# Reading the interface between a minibinder and a DUF6879 protein

The starting design was a 70-residue minibinder set against a DUF6879 domain-containing protein from Actinomycetes.

Target sequence: MLHVVGDEVFEPLFRAARRYAFHLEVQDTYGVADEVEALRRWEAGETYEPEEQPDSWKAWDDLVIETAGRGVAIERLRVVTVPHSTYTRWLLSETANNVETGEVVRWLPRHLTDPAEVPDDDYWLFDDETVAFTTFAETGEFMGLSITNDPGIVGLCVRARGTLWPKGIDHARYADSEYAHAT

Starting binder: MKVLAENLFELDIQVGDTVFEAEVRIVVENGEVKLIFIFDDESKIKFPLGVRELIRKALEELQEYLREQQ

Co-folded model of the target and the binder:
Amino acid sequence: MLHVVGDEVFEPLFRAARRYAFHLEVQDTYGVADEVEALRRWEAGETYEPEEQPDSWKAWDDLVIETAGRGVAIERLRVVTVPHSTYTRWLLSETANNVETGEVVRWLPRHLTDPAEVPDDDYWLFDDETVAFTTFAETGEFMGLSITNDPGIVGLCVRARGTLWPKGIDHARYADSEYAHAT
Amino acid sequence: MKVLAENLFELDIQVGDTVFEAEVRIVVENGEVKLIFIFDDESKIKFPLGVRELIRKALEELQEYLREQQ
Repeated sequence: MLHVVGDEVFEPLFRAARRYAFHLEVQDTYGVADEVEALRRWEAGETYEPEEQPDSWKAWDDLVIETAGRGVAIERLRVVTVPHSTYTRWLLSETANNVETGEVVRWLPRHLTDPAEVPDDDYWLFDDETVAFTTFAETGEFMGLSITNDPGIVGLCVRARGTLWPKGIDHARYADSEYAHAT
Repeated sequence: MKVLAENLFELDIQVGDTVFEAEVRIVVENGEVKLIFIFDDESKIKFPLGVRELIRKALEELQEYLREQQ
């Protein structure tokens, strides 16, 4: 497994993808430094103009547009606890932006699947061939990417996608669901 | 942790009930730090996956060692 402290290898993974890039998100809260101000403003009922957003958000949007424009499916599955955490409620309010750039976003309430089927780690899976794990410190600082082509690890991640992705609820339907409004 | 060479380490890392034994090589290339992990038994990496905790613990151990070398 190769761990890279910088994030420069992330863009090449998307450029090399030909079929799909699948992201699994399994946490109800993340301490991501680049999201702290956006979450704070949202909770306060304040606006957050595109000009005030981190450059990393625009760079991500551009990468998604390019990748989806090549016909690569960009899949995102969010495994969440219901009722939603504050962080998940914020993510729900922002997810239309992901869909607009070309992501297919689905939501899976944890109680709708066996916990043993859900990995402990978030990951990106590319073309059944490459897995990238994103690592963050407790401070929310990006600690890098752990990348592997190991058949065993890739096989575990492929199986998780095959099990969980079909159970996901498409964002448009999820936003109107009882789960999105539960208290 | 065992120091095998200047930029080569052997780590025993516990995630839940599983102990991972890994060799870790530090490579600096174009100002970028890369860590190459070679596990003794890749079949220990199972469902649920604990890769994030494994890497975090390894990084903490390496950082402590490097701090002590000052």

Every structure and outcome here was computed from predictions of the binding interface, and none was measured.

The binder's fourth strand ran alongside the target's N-terminus, with L35 and F37 making backbone hydrogen bonds to target H3 and M1. The following loop laid I45, F47, P48 and L49 over a largely hydrophobic patch including target P119, F133, I153 and L156. Where that loop became a helix, the backbone of G50, V51 and R52 hydrogen-bonded to target D121. Two binder glutamates faced like charges: E32 near target E8, and E42 near target D150.

Each round mutated the incumbent, the best design up to that point.

## The strand and its adjoining loop

In round 1, L35W, I36M and F47V were predicted to diminish binding sharply. Valine would cover less of target P119, L156 and A160 than F47 had, and tryptophan might crowd the paired strands. The variant could not be placed reliably, so both ideas remained guesses, and the starting design stayed.

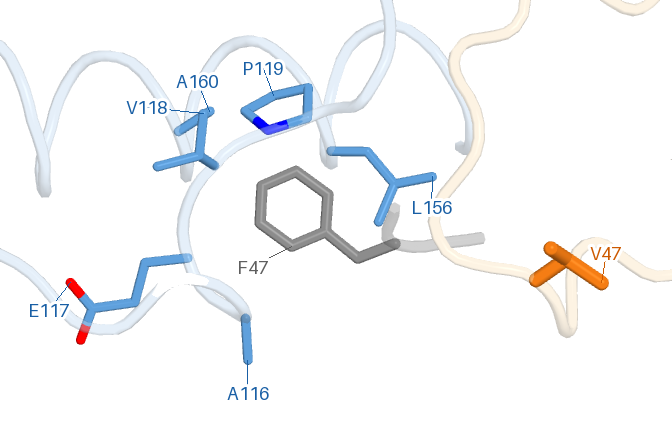
F47V overlaid on the earlier pose, with the old side chain gray, the new one orange and target residues, including P119, L156 and A160, blue. Here and below, any dashes link polar atoms that lie close in one sampled model; the discussion ignores those that don't recur across predictions.

Round 2 paired E42M with G50N and gave a large predicted boost to binding. Methionine still rested against target D150 but carried no charge to repel it, while N50 preserved the backbone bond to target D121. The binder's strand also shifted, pairing L35 with target V4. Charge relief was a plausible cause, though this round could not separate the two mutations. Both passed into the new incumbent.

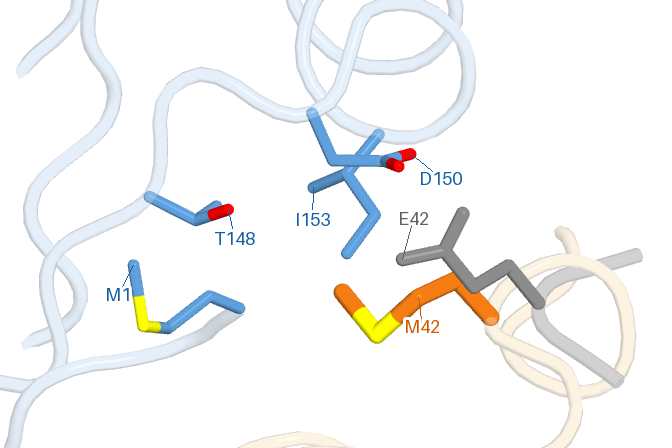
E42M beside target M1, T148, D150 and I153.

## Around the start of the helix

Round 3 tried L35I, M42Y and V51Y, which greatly diminished predicted binding and were dropped. Y42 reached target I153, and Y51 added a contact with target M1 and a hydrogen bond to target S146. Meanwhile, residue 35 slipped from target V4 back to H3. The extra bulk may have bought local contacts at the expense of strand alignment.

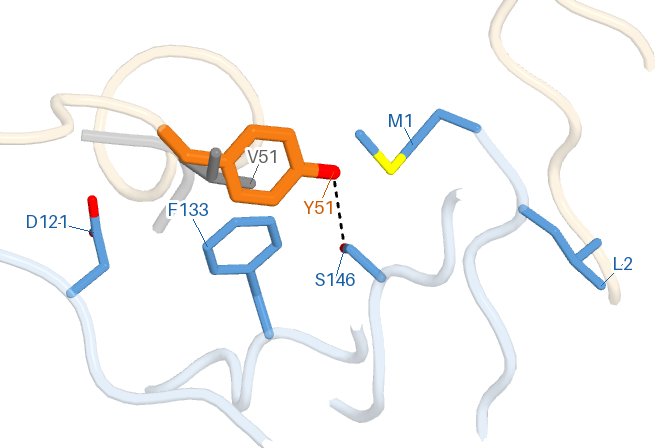
V51Y among target M1, D121, F133 and S146.

R52S, alone in round 4, was predicted to boost binding and joined the incumbent. Serine kept the backbone bond to target D121 and added a hydrogen bond to the backbone of target T134, while binder N50 settled against target D120. A short hydroxyl side chain probably suited this spot because it could reach nearby backbone without having to fit in arginine's long chain.

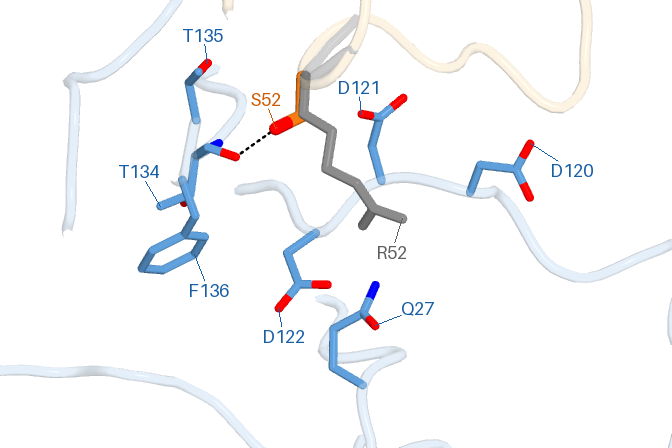
R52S with target D120, D121, T134 and F136.

Predicted binding diminished with F37R and L49Y in round 5, and neither was kept. R37 lost the phenylalanine's backbone bond to target L2 and its contact with target V4. Y49 still touched target F133 but no longer reached target L156. Both mutations put more polar groups against hydrophobic surface, so either could have been responsible.

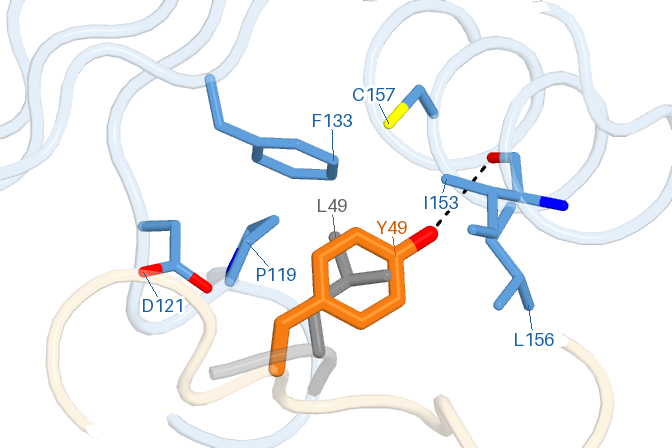
L49Y near target P119, F133 and L156.

## Along the paired strands

Round 6 made I36Q, which left predicted binding essentially unchanged. Glutamine lay against target M1 and H3 just as isoleucine had, suggesting that this contact did not require a purely hydrophobic side chain. The incumbent kept I36.

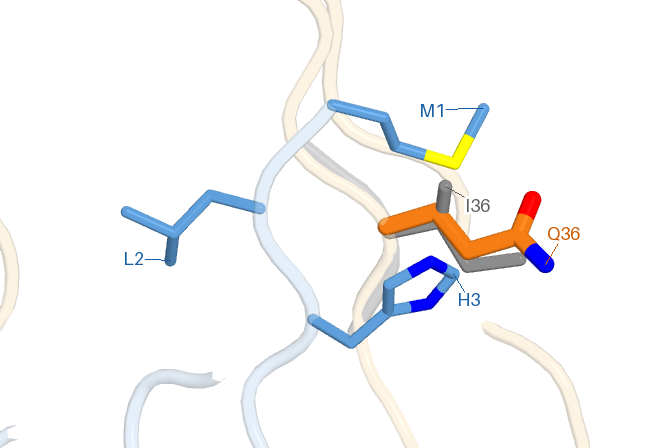
I36Q alongside target M1, L2 and H3.

Round 7 combined L35E, F39D and M42E, and was predicted to diminish binding severely. E35 exchanged backbone pairing with target V4 for a hydrogen bond to target H3, D39 met target M1, and residue 42 lost its hold on target D150. Returning an acid to that aspartate's neighborhood looked unfavorable, but three new charges arrived together. The set was discarded.

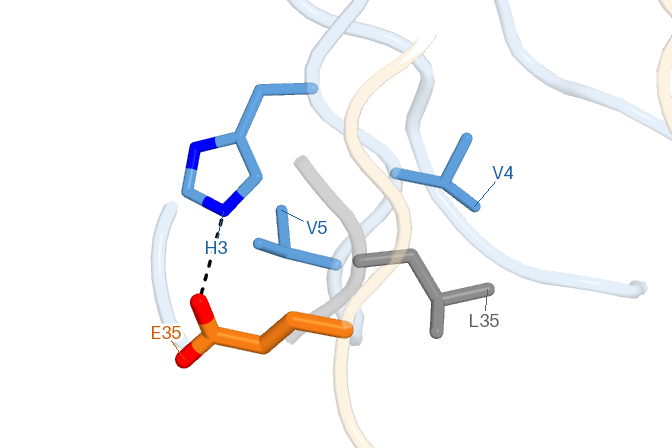
L35E next to target H3, V4 and V5.

L35V and R56P followed in round 8, strongly diminishing predicted binding and leaving the incumbent in place. R56 had formed a salt bridge with target E138 and leaned on target A137 and M143. Proline only grazed that region and, lacking a backbone NH, may have distorted the helix. V35 also paired with target H3 in place of V4.

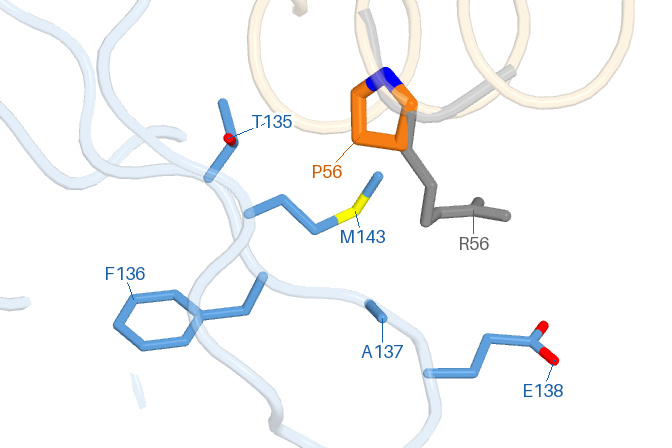
R56P facing target A137, E138 and M143.

Round 9 took L35E by itself, and predicted binding held about level. E35 hydrogen-bonded to target H3 and touched target V5, while binder I36 took over the backbone pairing with target V4. The strand had apparently found a comparable arrangement, so L35E alone did not account for round 7. The incumbent retained leucine.

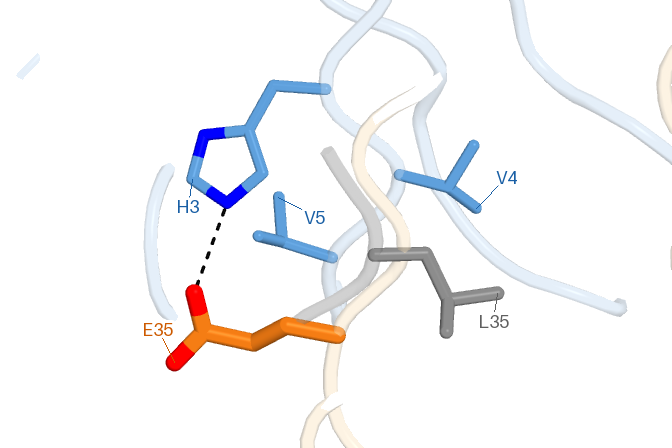
L35E against the target strand at H3, V4 and V5.

## Side chains across the strand and loop

In round 10, E32N, F37H and F47L were predicted to diminish binding. N32 removed the like-charge encounter with target E8, but H37 lost the backbone bond to target L2 and the contact with target V4. L47 touched target L156 instead of spanning target E117, V118 and P119. Any charge relief seemed outweighed, and the variant was set aside.

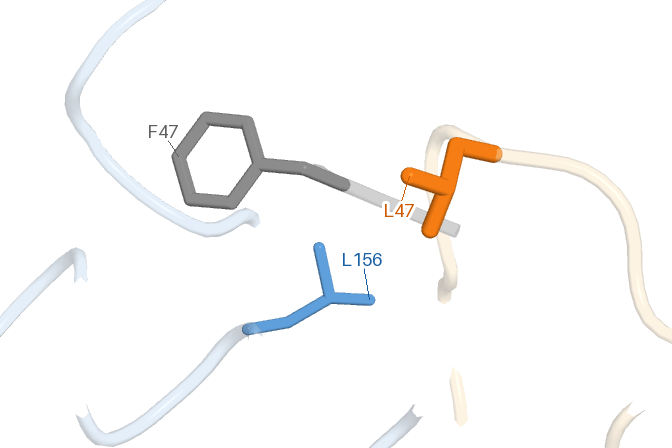
F47L near target L156, with the old binder overlaid on the new pose.

Round 11 changed the same positions with E32V, F37V and F47A, again diminishing predicted binding. V37 kept the backbone bond to target L2 but lost the side-chain packing on target L2 and V4. A47 gave up the target's E117 to P119 stretch, and V32 scarcely met target E8. Both rounds suggested that the broad phenylalanine rings, which stayed in the incumbent, supplied useful coverage.

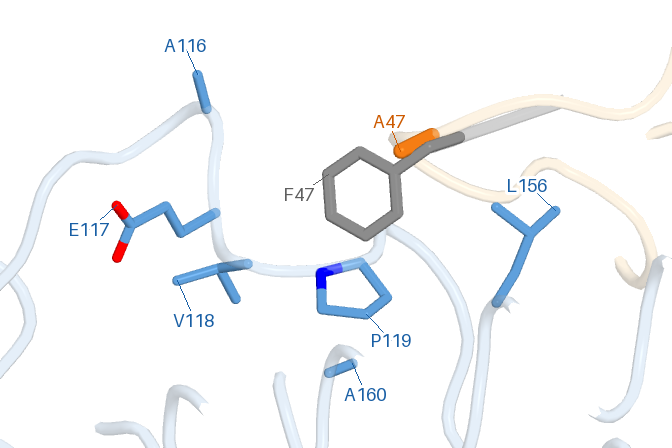
F47A beside target E117, V118, P119 and L156.

Round 12 brought I38K, P48A and N50H, a combination predicted to diminish binding greatly. In the incumbent, I38 touched target M1, P48 rested on target P119 and shared a backbone bond with target D120, and N50 met target D120 and D121. Losing proline may have loosened the loop, but no dependable bound arrangement emerged to check this. None of the three was kept.

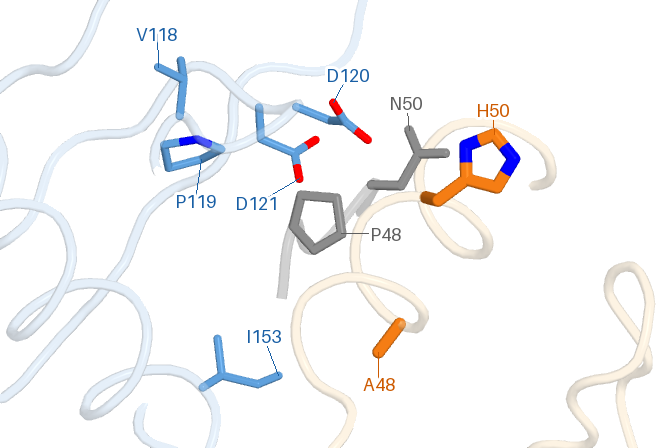
P48A and N50H overlaid on the earlier pose, near target P119, D120 and D121.

With K34F, F47I and R56L in round 13, predicted binding diminished steeply and the incumbent stood. These replaced the side chains that met target V5, P119 and E138, respectively, and leucine could not reproduce arginine's salt bridge. The variant's position was too uncertain to say which change mattered most.

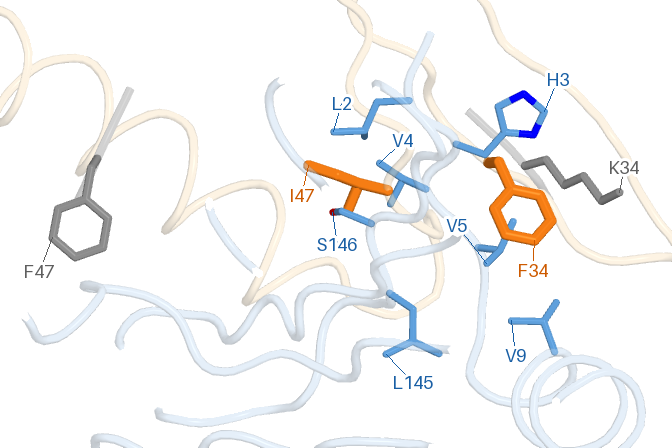
F47I and K34F overlaid on the earlier pose, with target L2, H3, V4 and V5.

## Where the loop and helix meet the target's sheet

Round 14 tested M42E alone, and it was predicted to diminish binding by a wide margin. Glutamate gained a hydrogen bond to the backbone of target M1, but again put negative charge beside target D150. This supported repulsion, perhaps with the loss of methionine's packing, as a factor in rounds 2 and 7. M42 stayed.

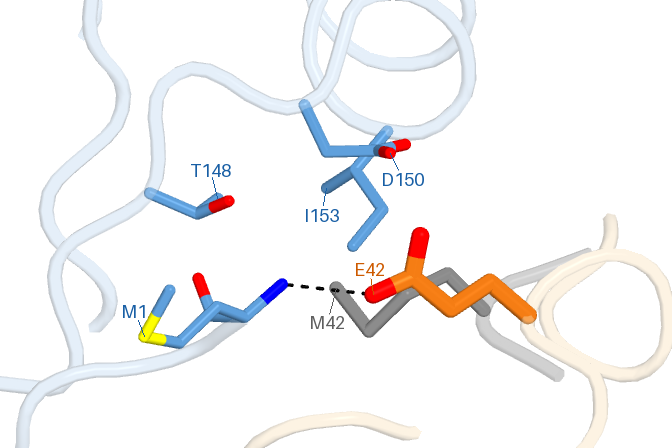
M42E with target M1, D150 and I153.

The single mutation V51F in round 15 heavily diminished predicted binding. The ring kept contact with target F133 and also pressed on target M1 and D121, while the binder's strand returned to its starting alignment, with L35 opposite target H3. Tyrosine had accompanied a similar slip in round 3, suggesting that an aromatic ring here crowded the target's N-terminus. Valine was retained.

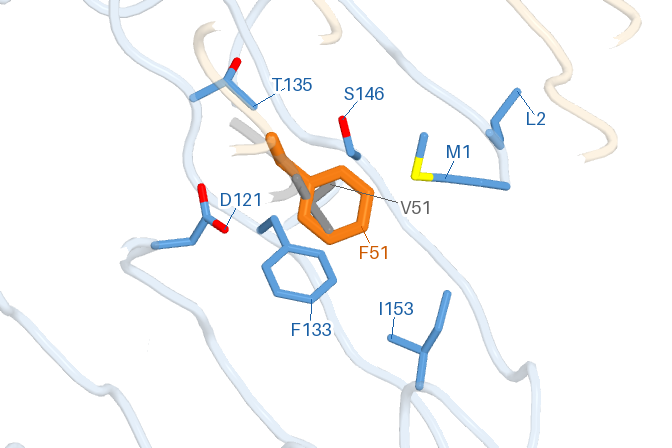
V51F among target M1, L2, D121 and F133.

Round 16 combined L35E, I36M and I55S, which were predicted to boost binding and were all carried forward. E35 hydrogen-bonded to target H3, while M36 and I38 made backbone bonds with target V4 and L2. S55 traded isoleucine's contacts with those two residues for a hydrogen bond to target S146, perhaps leaving the strand more room. Since L35E alone had been neutral, the gain probably involved I36M, I55S or an interplay among the mutations.

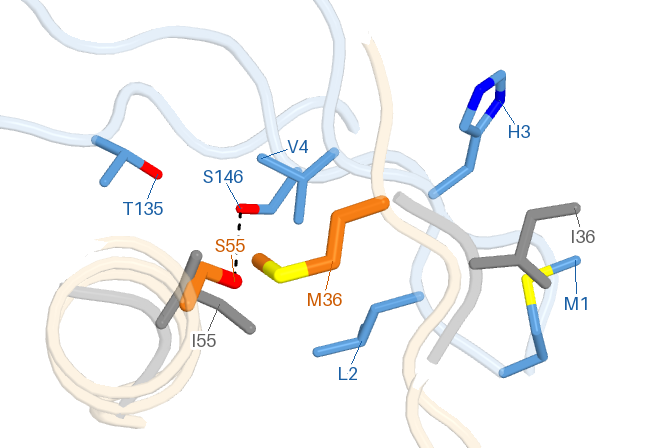
I55S and I36M with target L2, V4 and S146.

Round 17 introduced M36Y, I38V and E60R, and predicted binding diminished drastically. M36 and I38 had covered target V4 and L2, whereas E60 had only brushed target M143. A poorer fit along the strand was plausible, but the variant had no trustworthy placement to confirm it. The incumbent remained.

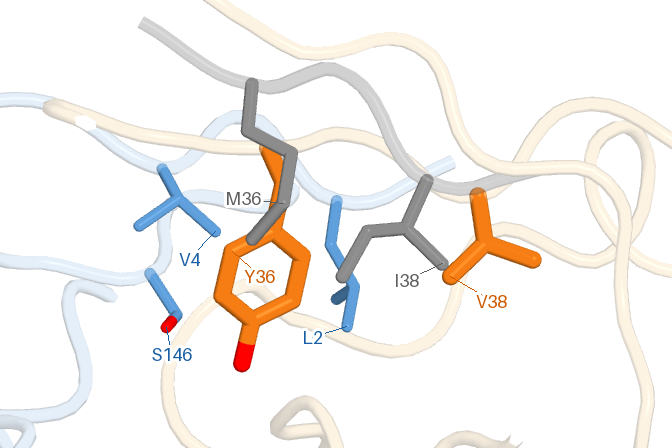
M36Y and I38V overlaid on the earlier pose, by target L2, V4 and S146.

## What this target wants from a binder

The best design came from round 16. It carried L35E, I36M, E42M, G50N, R52S and I55S, had a confidently modelled interface, and was predicted to bind far better than the start.

Final binder: MKVLAENLFELDIQVGDTVFEAEVRIVVENGEVKEMFIFDDMSKIKFPLNVSELSRKALEELQEYLREQQ

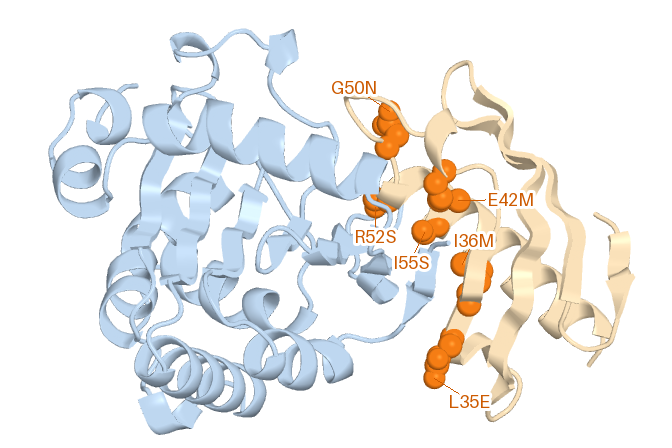
The final complex, with the target pale blue, the binder pale orange and side chains that differ from the start as orange spheres.

The predictions favored a binder strand paired with the target's N-terminus, with nonpolar M36 and I38 on target V4 and L2 and phenylalanine at 37. In the loop, they favored uncharged methionine at 42 beside target D150, and F47, P48 and L49 over the patch around target P119 and F133. In the helix, they favored compact V51, small hydrogen-bonding serines at 52 and 55, and R56 opposite target E138, with the backbone of residues 50 to 52 holding target D121.

Single mutations supported the preferences at binder positions 42, 51 and 52, while the others rested on combinations. The predictions argued most clearly against an acid at 42 or an aromatic ring at 51, and more tentatively against shrinking F37 or F47 or giving up the salt bridge at 56.